Nanobody substitutions against Sporolactobacillus Death on curing protein

A tyrosine on one of the target's helices is the landmark of this site, with the starting nanobody gathering framework and CDR side chains around its ring. The target is Death on curing protein from Sporolactobacillus, or possibly one domain of it. All structures and effects on binding here are computed predictions, not measurements.

Target sequence: MTTYLTKGQIVYLNAFLIKRYSSSEDIGIKEPNLLDSAINRPKQSAFGEEAYKTLFEKSAALFQSLAQNHPFYNANKRTAYAALKAFLLQNGYSIEAEQQEKEDFTVKISDQENKVGINEISIWIENHSISKS

Starting nanobody: EVQLVESGGGLVQAGGFLRLSCELRGSTLSTSHMAWFRQAPGKEREFVAGMAYSSFVMEFVKGRFTISRDNAKSTVYLQMSSLKPEDTAIYFCARPESDEDDVVLAGFKYWGRGTQVTVSS

Here is the predicted structure of the unmutated complex.
Amino acid sequence: MTTYLTKGQIVYLNAFLIKRYSSSEDIGIKEPNLLDSAINRPKQSAFGEEAYKTLFEKSAALFQSLAQNHPFYNANKRTAYAALKAFLLQNGYSIEAEQQEKEDFTVKISDQENKVGINEISIWIENHSISKS
Amino acid sequence: EVQLVESGGGLVQAGGFLRLSCELRGSTLSTSHMAWFRQAPGKEREFVAGMAYSSFVMEFVKGRFTISRDNAKSTVYLQMSSLKPEDTAIYFCARPESDEDDVVLAGFKYWGRGTQVTVSS
């Protein structure tokens, strides 16, 4: 069964990342409805079927939504990647990528004019994930 | 065994104050990474304030709550003032498994049992 992140956990990640890496920036939720939408996207179903069937598809949906929706005042891209990493860890996977590669990919999926599909994101995540057993 | 033990909750009138304590027992872990959450009846648990080498609080409690620590006592405090009925909740402290950034980002391993705060009008 998939273990999902809670809103409180994601809000903490945003606050932590700001204090750790960009401490002059304001902490807070800018768009509460967009945060709720991002958190719930991996859980979506239609006609009794999950919209995102694999763990990596679910993680891609969460990652993309946080990066694009900009639910926080600051640190949206860093929060999106941290949430992806936390989600995978809670489900038995460690994601590893070179610093420049993860930054480049996060920027790529955040760009509203360059729409990367869930399938491509899911493949990237899977290719960089290692089972933690 | 690592334990987080909250105390200091109780019943207070609106406008009052309380100081919550969270003692970290059974480990050599520091108080540099600690968080306070609260859960009101019928609501999801929400983040209130945290410690990540320095303190931070959420906007809905800014100016009313402060978080501090006493590392010699392995204790983190939540000082609450100007309390409102909507602050009524069970307050939990939590911390990650270690202080390493990757572990902090992975989430909270240890949780206290919580302490009840009730603010009457």

Numbering runs sequentially along each chain, with no antibody scheme. The tyrosine is target Y12, surrounded by binder A35, F47, F56 and F108. One helical turn along, target F16 meets binder H33, A52, V104 and L105, while target K19, R20, Y21 and K85 offer polar contacts. Every substitution is in the binder and is made on the template, the best design so far.

After L105F+F108M, the binder is predicted to lose affinity relative to the starting template. In CDR3, F105 keeps the leucine's contacts with target L13, F16 and L17 and also reaches A82, K85 and A86, while M108 still lies against target Y12. Binder S55 loses its backbone hydrogen bond to target K19, and the broader packing apparently does not make up for what changes elsewhere.

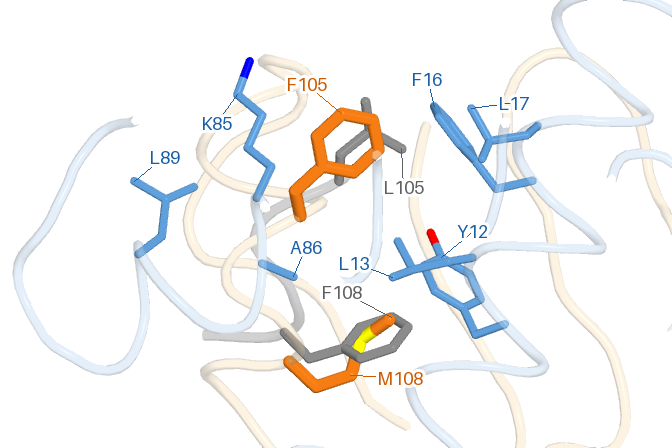
L105F+F108M near target Y12, L13, F16, L17 and K85, with old side chains in gray, new ones in orange and target residues in blue. Throughout, dashed lines are the polar contacts of just the one model drawn; a bond that most other predictions lack is treated as absent in the text.

From what the model says, S55T+F56Y+F108K likely diminishes binding greatly. No reliable pose emerges, so the new contacts are unknown. In the template, F56 in CDR2 rests on target Y12, A15, K19 and I27, and F108 on Y12. Bringing a hydroxyl and a charge into that largely nonpolar packing may be costly.

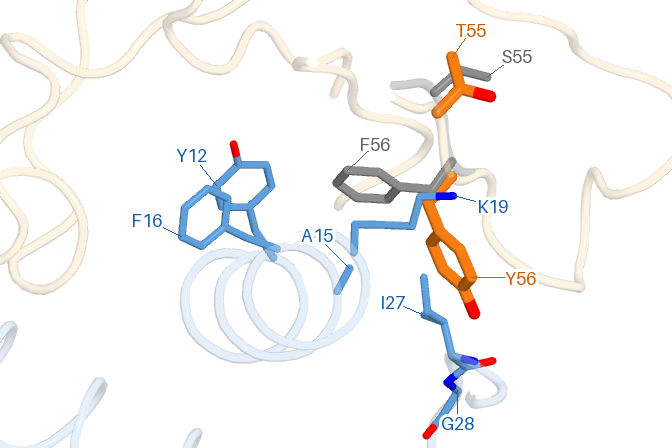
F56Y and S55T, laid onto the earlier pose, near target Y12, A15, K19 and I27.

D101I+L105W: a worse binder in the prediction. In CDR3, D101 forms a salt bridge with target R20 and a hydrogen bond to Y21. Isoleucine can do neither and settles on target F16. W105 keeps target L13 but trades F16 and L17 for A82 and K85. New contacts from binder A106 to target L89 and Q90 seem insufficient compensation.

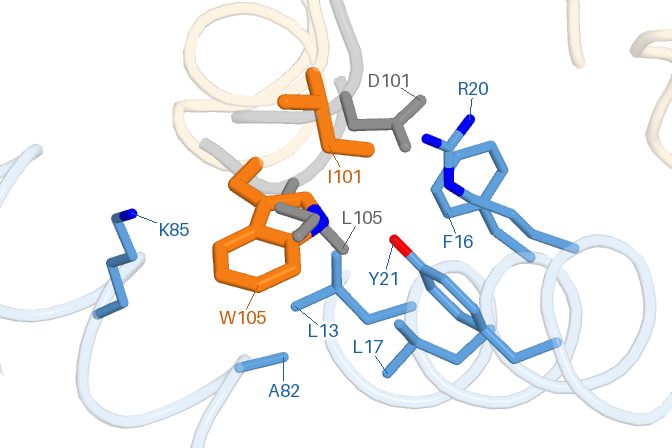
L105W and D101I with target L13, F16, R20, Y21, A82 and K85.

With S98G+F108L, the binder is expected to gain affinity over the template. Position 98 in CDR3 has no stable target contact either way, and L108 sits against target Y12 as phenylalanine does. Binder S54 gains a hydrogen bond to target K19 and framework F47 reaches target A15, although the salt bridge from binder D102 to target K85 is among the losses. A smaller side chain or a more flexible loop may improve the seating. This mutant becomes the template.

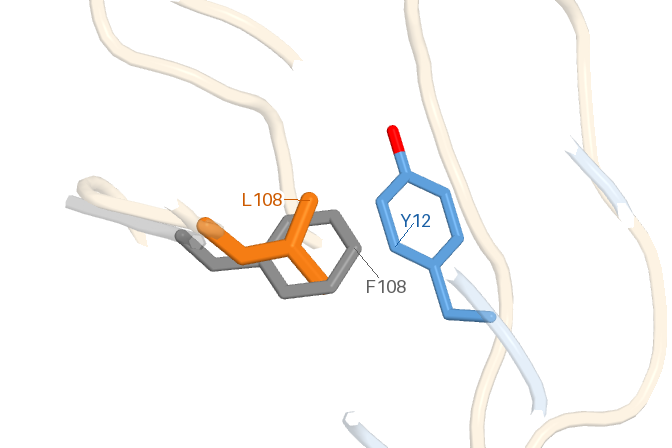
F108L beside target Y12.

The model suggests that F56Y+P96L+L108P weakens binding severely, and it cannot place the binder with confidence. Template P96 only grazes target Y12, whereas L108 packs against it. Removing one proline and adding another could reshape CDR3, and Y56 may also disturb the fit against target A15, K19 and I27.

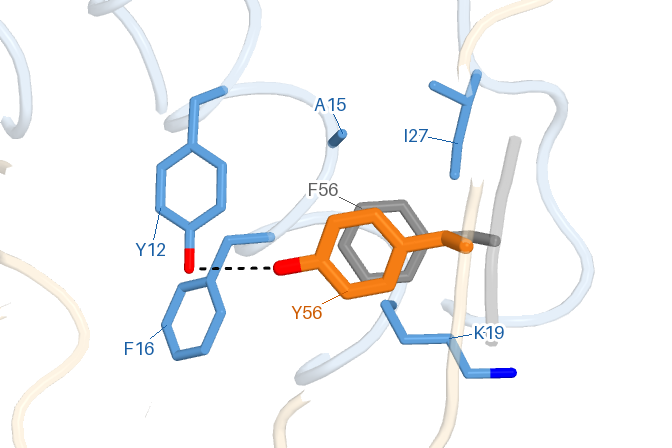
F56Y with target Y12, A15, F16, K19 and I27.

F56L+V104F+L108W: a much worse binder, as computed. L56 gives up target A15 and I27 and lies on F16 and K19. In CDR3, F104 adds target L13 and W108 stays on Y12, but the binder shifts, separating its A35 from target Y12 and its S54 from target K19. The redistributed bulk plausibly fits the helix less well.

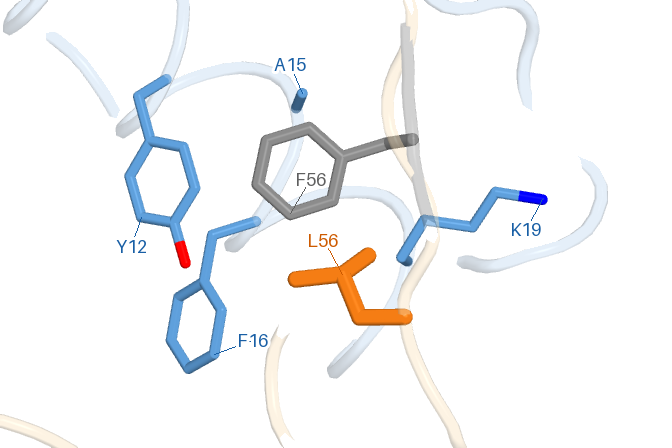
F56L near target Y12, A15, F16 and K19, with the old binder laid onto the new pose.

After D102S+L108I, a large loss in affinity is predicted. S102 drops the aspartate's marginal contact with target K85, and I108 leaves target Y12 to skim Q9. The pose moves, and binder S54 and S55 lose their hydrogen bonds to target K19. Isoleucine branches closer to the backbone than leucine, which may suit this spot poorly, though the lost charge could matter too.

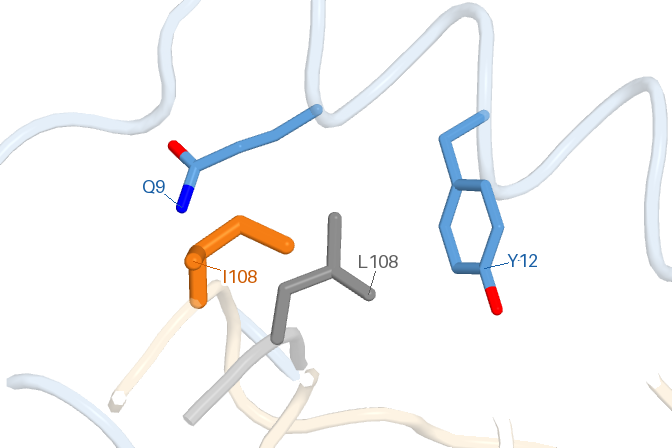
L108I with target Q9 and Y12.

According to the model, T31N+S32A likely reduces binding. Neither CDR1 position holds a steady contact before or after, so the effect is presumably indirect. In CDR2, Y53 picks up target F16 and R20, while A52 leaves F16 and the hydrogen bonds to target K19 disappear.

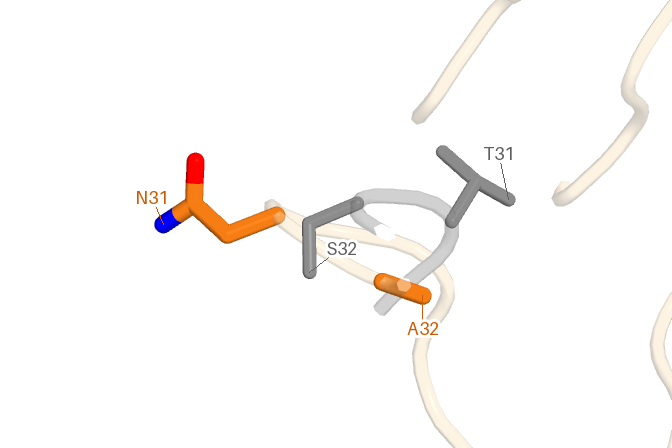
T31N+S32A, with the old binder laid onto the new pose and no target residue near enough to draw.

D101A+L108F: a far weaker predicted binder. A101 touches target F16 but abandons R20 and Y21, much as isoleucine does. F108 keeps contact with target Y12, while binder F47 loses target A15. The missing carboxylate is a likely cause, but the mutant also reverses part of the earlier improvement.

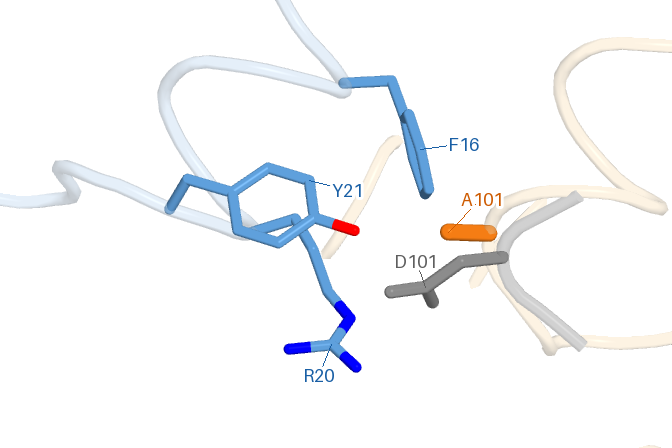
D101A with target F16, R20 and Y21.

After S54N+V104D, the binder is expected to show lower affinity than the template. N54 does not keep the serine's hydrogen bond to target K19. D104 leaves target Y12 and F16 for a backbone hydrogen bond to target K85 and a salt bridge with target K102, and the pose shifts. These polar contacts seem a poor exchange for valine against aromatic rings.

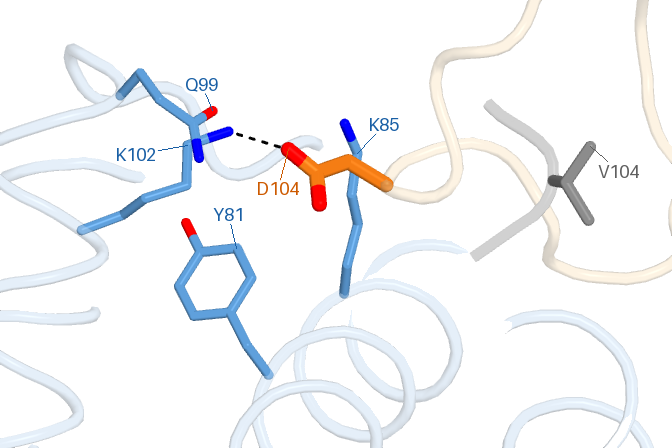
V104D near target Y81, K85, Q99 and K102, with the old binder laid onto the new pose.

The model indicates that S54R+S55F+F56V sharply diminishes binding. This stretch of CDR2 loses its hydrogen bonding to target K19, although F55 now leans on that lysine. V56 only brushes it and is probably too short to span target A15 and I27. The binder moves, and its F47 and L105 come off target V11 and F16, respectively.

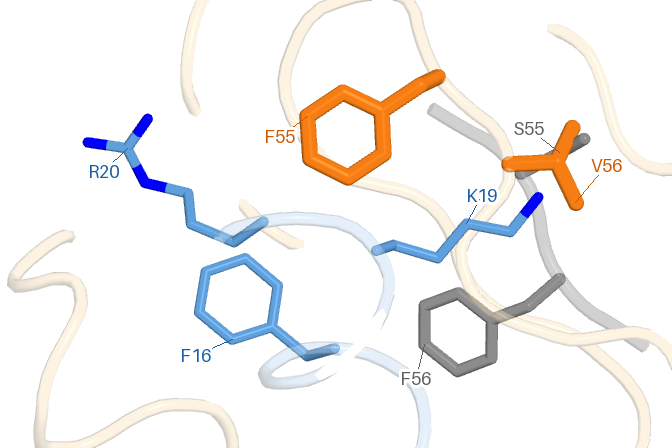
F56V and S55F near target F16, K19 and R20, with the old binder laid onto the new pose.

H33A+V57Y+D101E: a better binder in the prediction. E101 preserves the salt bridge to target R20 and the hydrogen bond to Y21, and now packs against Y21 too, perhaps thanks to its extra methylene. A33 in CDR1 gives up a faint contact with target F16, and Y57 in CDR2 just reaches target I27. Binder D102 regains its salt bridge to target K85, while F56 and L105 add packing on target F16 and L13. The substitutions cannot be credited separately, and all three enter the template.

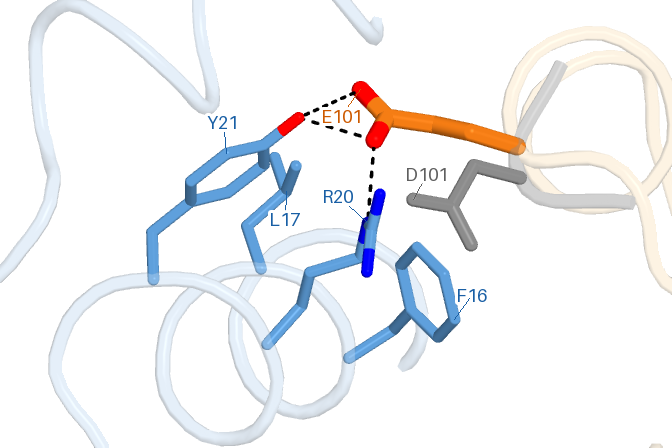
D101E with target F16, L17, R20 and Y21.

With S55G+F56Y+L108F, computed affinity falls below that of the new template. Locally little changes: G55 still skims target K19, Y56 keeps the phenylalanine's partners, and F108 stays on target Y12. However, binder E101 loses its hold on target R20 and Y21, suggesting a cost paid at a distance.

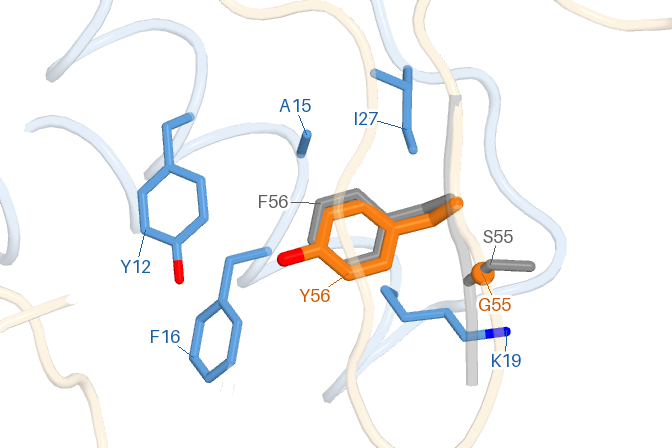
F56Y and S55G with target A15, F16, K19 and I27.

From what the model says, S55T+Y57N+A106P likely causes a major drop in binding. T55 remains marginal at target K19, and N57 loses the light touch on target I27. In CDR3, A106 lies loosely by target A86, L89 and Q90, whereas P106 moves to Y12 and a backbone hydrogen bond with Q9. Proline may redirect the loop, since the pose shifts and E101 loses its polar contacts.

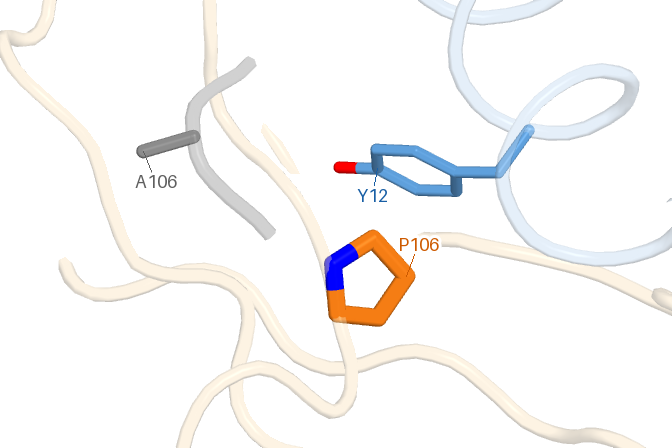
A106P beside target Y12, with the old binder laid onto the new pose.

D102Y+L105P: a much poorer binder, as modelled. Y102 cannot form the salt bridge to target K85 and only grazes R20 and Y21. P105 retains target F16 but exchanges L13 and L17 for Y12. Binder E101 also loses its partners, so both acidic anchors of CDR3 are gone, which could explain the size of the drop.

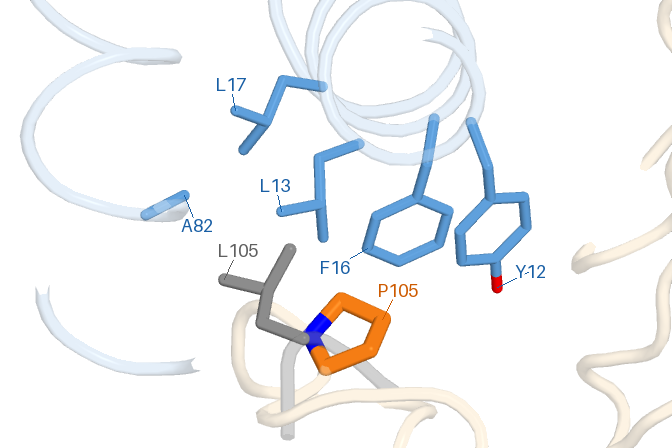
L105P with target Y12, L13, F16, L17 and A82.

After S54G+Y57T, the binder is predicted to lose affinity. Glycine lacks the serine's hydroxyl, and the hydrogen bond to target K19 vanishes, while T57 no longer reaches target I27. Other contacts hold, which suggests that one or both of these small CDR2 interactions are useful.

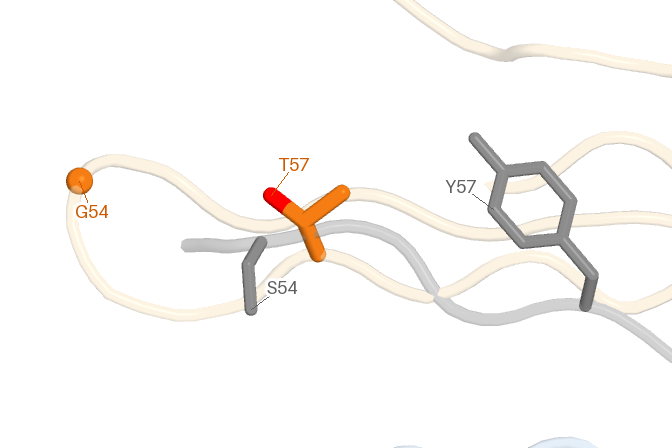
S54G+Y57T, with the old binder laid onto the new pose and no target residue close enough to show.

The model has S55T+V104F likely weakening binding. T55, like serine, hardly meets target K19. V104 touches both target Y12 and F16, but F104 keeps only F16. The ring may be too bulky to sit as valine does, even though binder Y53 and F56 gain packing on target R20 and Y12.

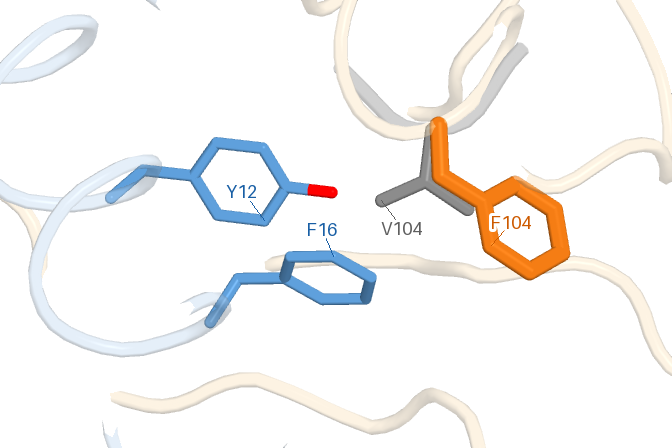
V104F with target Y12 and F16.

S32A+S55G: a stronger predicted binder, and both substitutions are kept. Position 32 in CDR1 still has no stable target contact, and position 55 still only brushes target K19, so the contacts do not explain the gain. Each substitution also appears in an earlier losing mutant, a reminder that a group's outcome need not apply to every member.

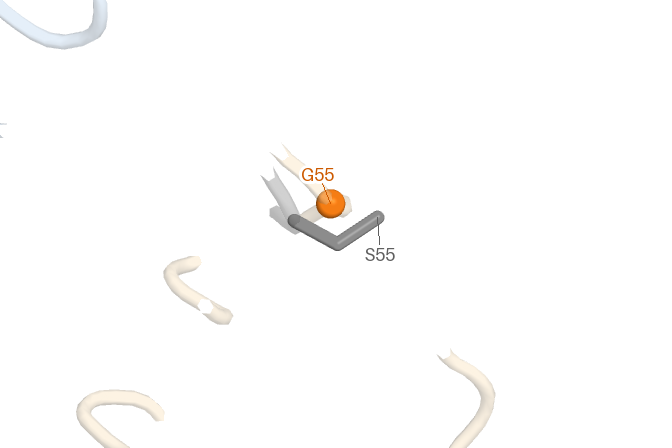
S55G, with no target residue close enough to draw.

That mutant is the best design overall, predicted to bind far better than the start. It carries S32A+H33A+S55G+V57Y+S98G+D101E+F108L.

Final nanobody: EVQLVESGGGLVQAGGFLRLSCELRGSTLSTAAMAWFRQAPGKEREFVAGMAYSGFYMEFVKGRFTISRDNAKSTVYLQMSSLKPEDTAIYFCARPEGDEEDVVLAGLKYWGRGTQVTVSS

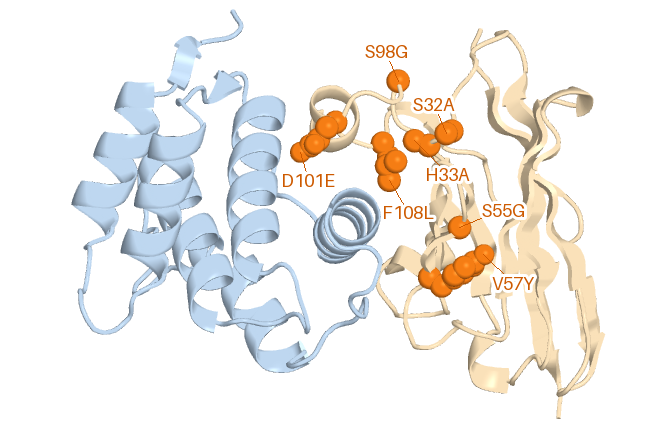
The whole final complex, with the target in pale blue, the binder in pale orange and side chains that differ from the start as orange spheres.

For this target, the predictions favor a closely fitted nonpolar surface over the helix bearing Y12 and F16. Binder A35, F37, F47 and M58 together cover target G8, V11, Y12 and A15, and phenylalanine at binder position 56 spans target A15, F16, K19 and I27. In CDR3 they favor moderate aliphatic side chains: V104 against target Y12 and F16, L105 against L13, and L108 against Y12.

Around that core, they favor polar partners for the target's basic residues: binder S54 for K19, binder D102 for K85, and an acid at binder position 101 for R20 and the adjacent Y21, with glutamate in the best design. They disfavor mutants that remove those acids, replace F56, add bulk at 104, 105 or 108, put charge against the aromatic patch, or introduce proline into CDR3. Because every mutant combines substitutions, these preferences for individual positions remain inferences.